# Mutations in a minibinder designed against UPF0235 protein F1847_02835

The starting design is a 93-residue minibinder modelled with its β-strands and neighbouring loops against UPF0235 protein F1847_02835 from Thermodesulfobacterium. Every structure here is computed, and the effect of each mutation is inferred from prediction rather than measured.

Target sequence: MVLEVKVHPEKKKDRVLGYKLPNFLEVELRAKPQNNQANEALKQLLSTIFKISEGQIKIIKGKTQPKKLVNLEGLDQSQFEVYIKKFLKKE

Starting design: GEEEEEAYRRALRALRAMKAAGQEEALRQLRAALQRPNALAVRYDRYYFYVSPDGRLFIFDEDEEDEEEGEEYEYLERERAEAAARALREVLQ

A model of the two together, with the target as the first chain:
């Protein structure tokens, strides 16, 4: 599936601020916005949330922008809400 | 304008590649998603075909770098989405 992500860099911790169906996620990352740092941190966070490898995660648009489109290989839209709700219960 | 026609030609190239590969059912799914949006993504080769929840078709080439968008990016984004929808209708004629 493709996920629409709004990223807020340079925060205290990596966390999910909220989500909106069918495919929107808003996150905070400790990493700085430049280069690969925020993008790598995003992939690590998404890997943890959705139980997929980082190799299944590709930023397809907005690599240098806070609003990004991200492909999650092997995840479908019905699984999105299940995984994100489970993750938010543990936070 | 000239930018709209370039966006149309790029979209047409990508959609024709998908049709030539026999992926016509995926093309019909993209068309259906434009009419009743519920976020749909289709990948073919180096292309990502994305229909947003608000019913806009975007086509991304994995081998192309991101464009830097200015303050008018929303207008250009809408124009590109309209061009892609036009190209999809032509390919499915």
């Amino acid at each position: 599936m493709v996920l629409e992500v709004k990223v807020h860099p340079e925060k205290k911790k990596d966390r999910v601020l909220g989500y909106k169906l069918p495919n929107f996620l808003e996150v905070e990352l400790r990493a700085k916005p430049q280069n690969n740092q925020a993008n790598e941190a995003l992939k690590q966070l998404l890997s943890t949330i959705f139980k997929i490898s980082e190799g299944q995660i590709k930023i397809i648009k907005g690599k240098t922008q806070p609003k990004k489109l991200v492909n999650l290989e092997g995840l479908d839209q019905s699984q999105f809400e299940v995984y994100i709700k489970k993750f938010l219960k543990k936070e | 304008g000239e930018e709209e026609e370039e966006a149309y030609r790029r979209a047409l190239r990508a959609l024709r590649a998908m049709k030539a590969a026999g992926q016509e059912e995926a093309l019909r799914q993209l068309r259906a998603a434009l009419q009743r949006p519920n976020a749909l993504a289709v990948r073919y080769d180096r292309y990502y075909f994305y229909v947003s929840p608000d019913g806009r078709l975007f086509i991304f080439d994995e081998d192309e770098e991101d464009e830097e968008e200015g303050e008018e990016y929303e207008y250009l984004e809408r124009e590109r989405a309209e061009a892609a929808a036009r190209a999809l209708r032509e390919v499915l004629q």

Binder Y50 lies across target V2, E4 and L69 and hydrogen-bonds to target E4 and N23. Binder F60 covers target I60, K61 and L69, binder Y48 meets target I60 and N71, and binder A41 touches target V2. Binder A39 and P53 rest against the target loop carrying P22. Binder E62 forms a salt bridge with target K58, while binder D66 reaches the target's K61–K63 stretch.

All mutations are in the binder. Each mutant is built on, and compared with, the current lead, initially the starting design.

## P53A

Predicted affinity rises with P53A. The binder's loop proline leans on target P22, and alanine keeps that contact, so a methyl group appears to be enough here. Removing the ring may let the loop settle more easily; elsewhere, binder D66 gains a hydrogen bond to the backbone of target T64. The mutation is carried forward.

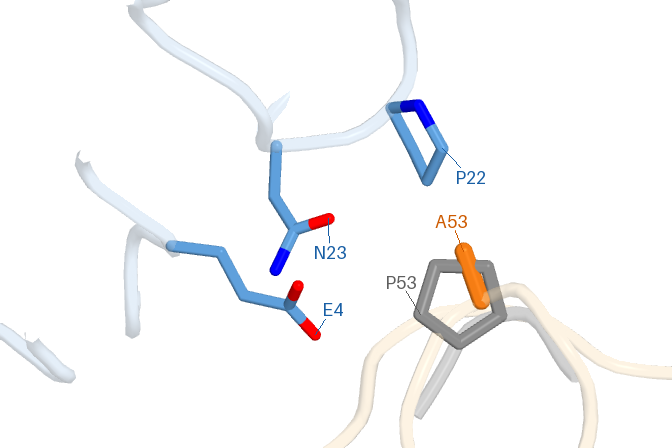
P53A beside target E4, P22 and N23, with the old side chain in gray, the new one in orange and target residues in blue. Here and below, any dashes link polar atoms that lie close in one sampled model; the text counts only contacts that most of the models share.

## S52Q

S52Q lowers predicted affinity. The serine, on binder strand 2, only grazes target E4, whereas glutamine reaches it with a hydrogen bond. However, binder F60 loses contact with target I60, and binder D66 loses its bond to target T64. An exposed polar contact may not repay that disturbance, and serine stays.

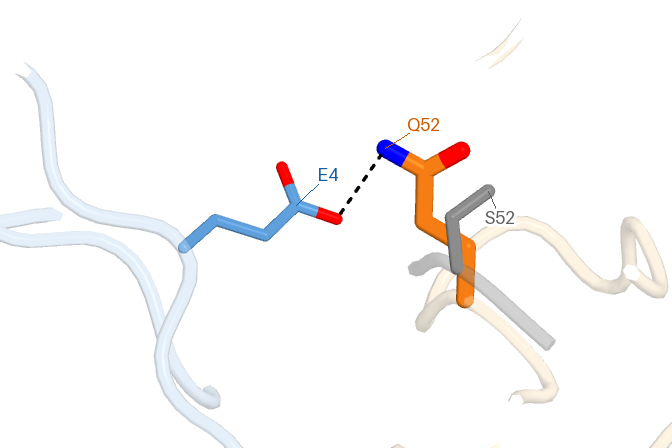
S52Q with target E4.

## Y48M, E67M and E68D

With Y48M, E67M and E68D together, predicted affinity falls. On binder strand 2, methionine only brushes target I60, which the tyrosine rests against. In the binder's acidic loop, position 67 loses a backbone hydrogen bond to target Q65, while D68 gains bonds to target T64 and the K63 backbone. Poorer coverage of I60 is a plausible cost, but the effects cannot be separated. None is kept.

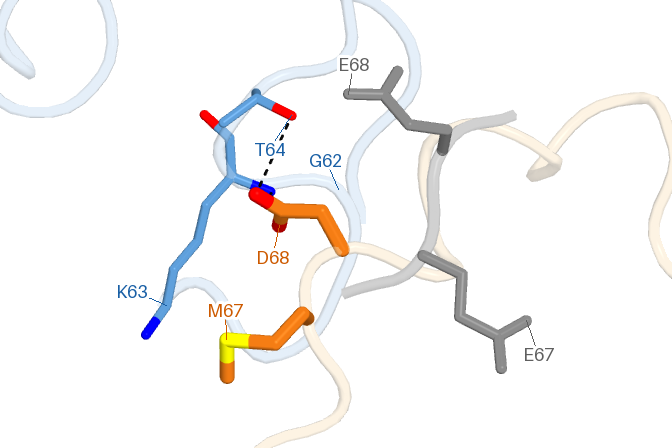
E68D and E67M near target G62, K63 and T64, with the old binder laid onto the new pose.

## D66N

Predicted affinity drops with D66N. In the current lead, this loop aspartate hydrogen-bonds to the backbone of target G62, K63 and T64; asparagine makes no lasting contact. A carboxylate accepts bonds from backbone NH groups well and complements nearby lysines, which probably explains why the similarly sized neutral amide does less. Aspartate is retained.

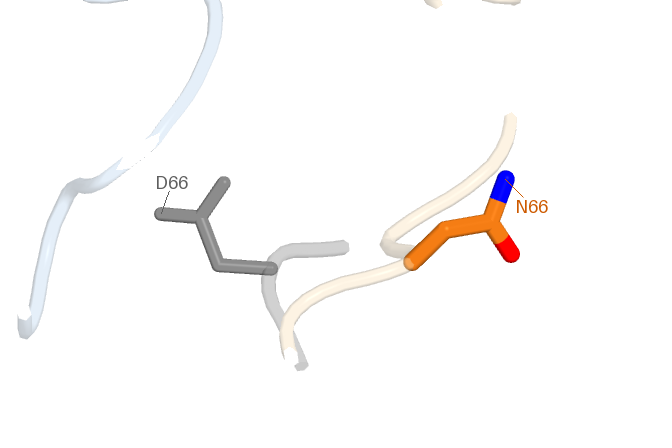
D66N, with the old binder laid onto the new pose and no target residue close enough to draw.

## Y48R, A53S and E68Y

Combining Y48R, A53S and E68Y makes predicted affinity fall steeply. The model no longer places the binder reliably, so new contacts cannot be read. Previously, binder Y48 met target I60, binder A53 met target P22, and binder E68 skimmed target Q65. Adding positive charge and removing negative charge may suit this lysine-rich surface poorly, though no single mutation can be blamed. The current lead stands.

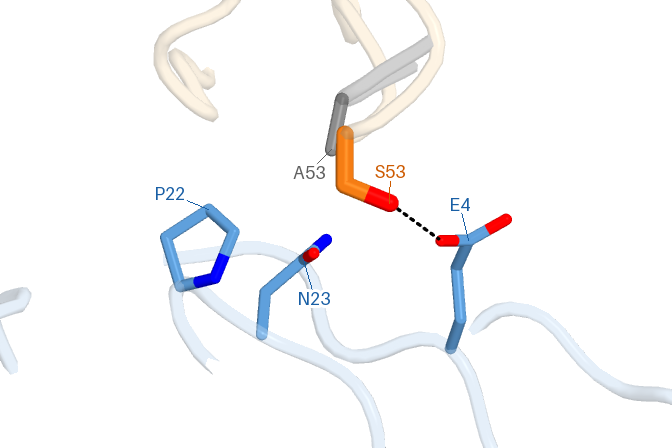
A53S with target E4, P22 and N23.

## E69S

E69S leaves predicted affinity essentially unchanged. Glutamate and serine alike make only glancing contact with target Q65, suggesting that this binder loop position contributes little. Several contacts shift elsewhere without net effect, and the mutation is not adopted.

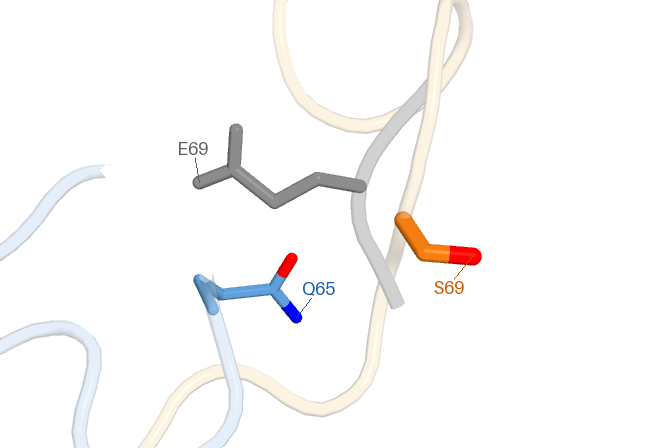
E69S next to target Q65.

## A41L

A41L raises predicted affinity. Alanine on binder strand 1 touches only target V2, while leucine extends to target I60 as well, probably filling a hydrophobic gap between two target strands. Binder D66 exchanges its bonds to the target K63 and T64 backbone for a salt bridge with target K61, and binder Y73 meets target Q65. This mutant becomes the current lead.

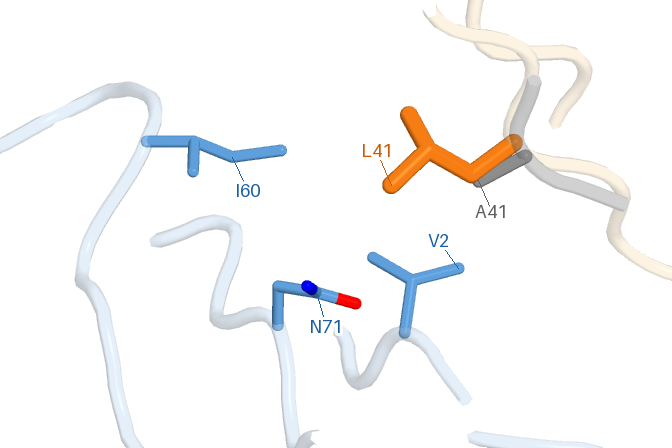
A41L among target V2, I60 and N71.

## E65V

Predicted affinity falls when E65V is introduced. Neither residue holds a steady contact from this spot in the binder's acidic loop, so direct contacts do not explain the result. Binder Y73 does lose target Q65, and the loss of negative charge near the target's lysines may matter. Glutamate stays.

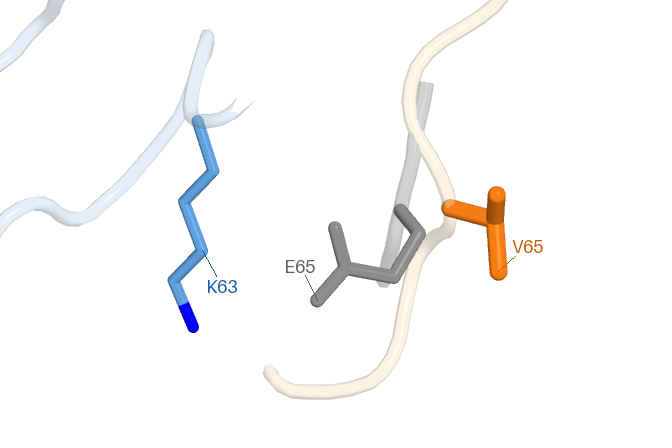
E65V near target K63.

## A39P

With A39P, predicted affinity rises. In the current lead, this loop alanine touches only target N23; proline contacts both target P22 and N23. Its compact ring adds nonpolar surface and may also steady the binder loop leading into strand 1. The proline is carried forward.

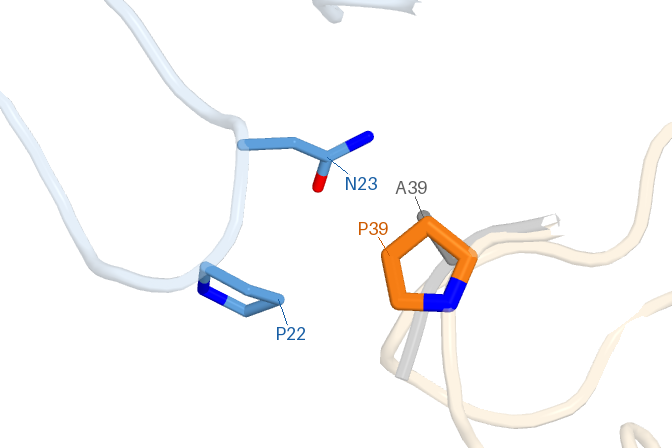
A39P against target P22 and N23.

## E77P

Predicted affinity holds about level with E77P. On binder helix 3, proline gives up the glutamate's salt bridge with target K67, and binder E74 loses its own bridge to that lysine. Meanwhile, binder E64 pairs with target K61 and binder Y48 hydrogen-bonds to target K58, which may compensate. The current lead is unchanged.

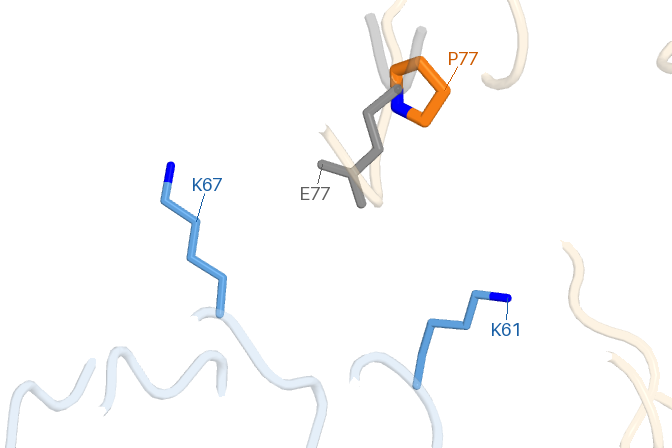
E77P with target K61 and K67.

## E4A, Q23G and L27I

E4A, Q23G and L27I jointly raise predicted affinity. These positions, on binder helices 1 and 2, have no sustained target contact before or after. Elsewhere, binder E62 settles against target K58 and binder E77 forms a salt bridge with target K61. The effect is presumably indirect and cannot be assigned to any one mutation. All three enter the current lead.

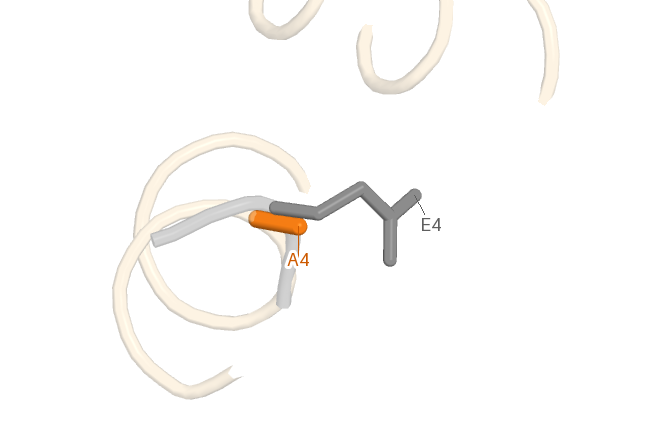
The binder's E4A, with no target residue near enough to be shown.

## E65L

E65L brings a fall in predicted affinity. Binder E65 now lies against target K63, a contact that leucine does not keep. Binder E62 also loses its salt bridge with target K58, and binder E68 its backbone bond to target Q65. As with valine, a hydrophobic side chain seems ill suited to this charged loop, and it is discarded.

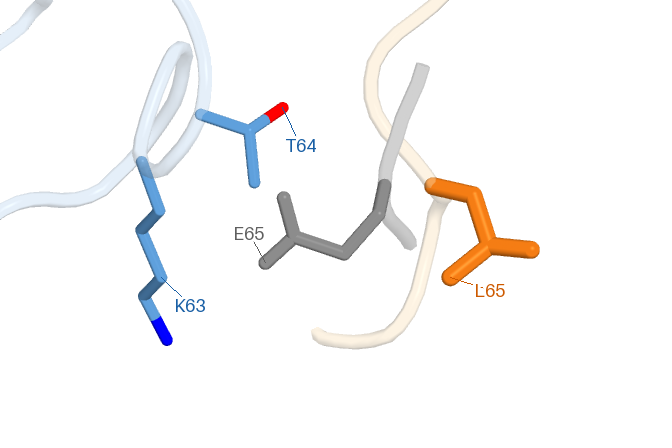
E65L beside target K63 and T64.

## P39Y, L41I and E65N

Predicted affinity declines with P39Y, L41I and E65N. Binder Y39 keeps the proline's contacts, reaches target Q77 and hydrogen-bonds to the backbone of target V2. However, binder I41 touches only target V2, whereas leucine in the current lead also reaches target I60 and N71. Binder N65 loses target K63. These losses may outweigh the gains, although the individual effects are unresolved, and the set is dropped.

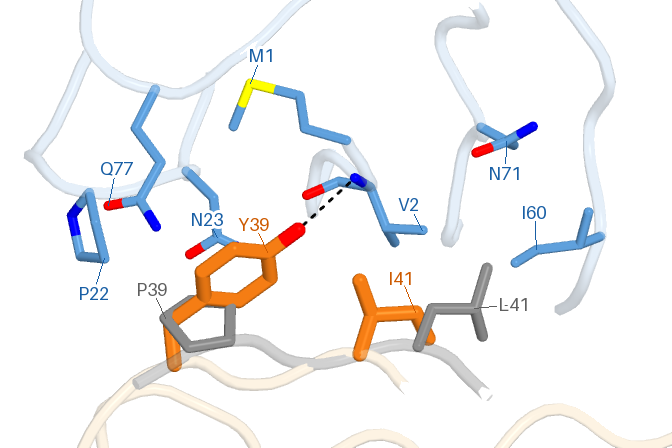
P39Y and L41I with target M1, V2, P22, N23, I60, N71 and Q77.

## E74Y

Predicted affinity falls with E74Y. The glutamate on binder helix 3 forms a salt bridge with target K67, while tyrosine finds no stable partner. Binder L41 also slips off target I60. Because the same bridge disappears in E77P at no net cost, its loss may be only part of the explanation. Glutamate is kept.

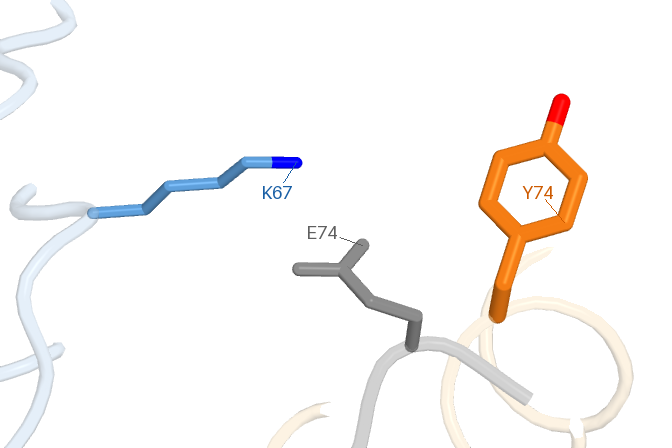
E74Y with target K67.

## Y48K

Y48K causes a large fall in predicted affinity. Lysine still touches target I60, as tyrosine does, but the binder shifts on the target and binder E62 loses its salt bridge with target K58. Repulsion from K58 and loss of the broad aromatic ring are likely contributors, consistent with the falls in the combined mutants carrying arginine or methionine here. Tyrosine remains.

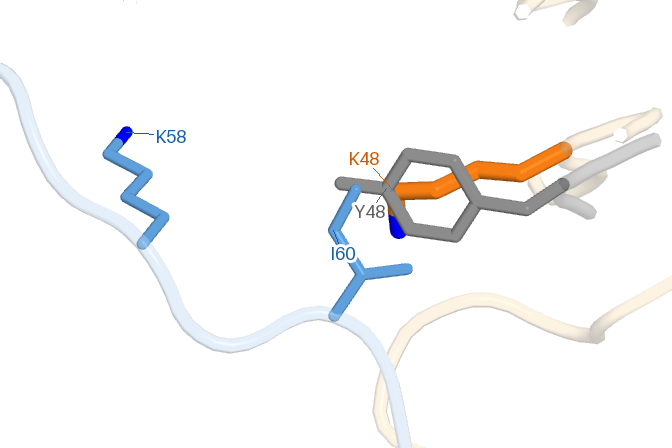
Y48K near target K58 and I60.

## P39L

P39L lowers predicted affinity. Leucine preserves the proline's contacts with target P22 and N23 and adds target Q77, but binder E77 loses its salt bridge with target K61, and binder R80 comes close to that like-charged lysine. As in the mutant carrying tyrosine here, extra reach brings no net benefit, suggesting that proline's compactness or rigidity matters more. Proline is retained.

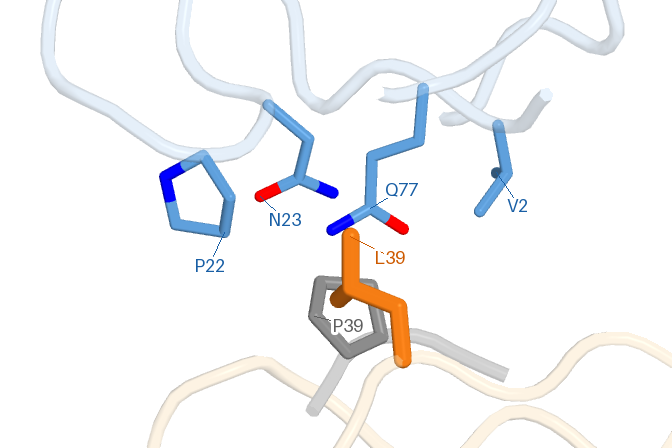
P39L with target V2, P22, N23 and Q77.

## The final design

The best design overall carries E4A, Q23G, L27I, A39P, A41L and P53A. Its predicted affinity is far above that of the start, and its interface is modelled with confidence.

Final design: GEEAEEAYRRALRALRAMKAAGGEEAIRQLRAALQRPNPLLVRYDRYYFYVSADGRLFIFDEDEEDEEEGEEYEYLERERAEAAARALREVLQ

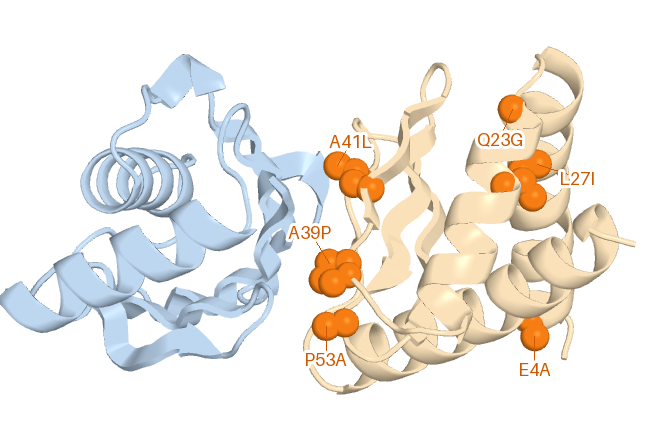
The whole final complex, with the target in pale blue, the binder in pale orange and side chains that differ from the start as orange spheres.

## What the predictions favor against this target

The predictions favor hydrophobic coverage of target V2, I60 and L69. Leucine at binder position 41 spans V2 and I60, and tyrosine at 48 outperforms lysine. Binder Y50 and F60 complete this core, although neither is varied. Beside target P22, compact binder residues fare best: proline at 39 and alanine at 53.

Around the core, the predictions favor acidic side chains facing the target's lysines. Binder E62 pairs with target K58, E65 lies against target K63, and E74 pairs with target K67. Aspartate is preferred to asparagine at binder position 66, though its contacts do not persist in the final model. Binder positions 69 and 77 tolerate the substitutions tried.

The changes to avoid in the binder are positive charge at 48, hydrophobic residues at 65, tyrosine at 74, and longer side chains at 39 or 52, where added contacts come with lower predicted affinity.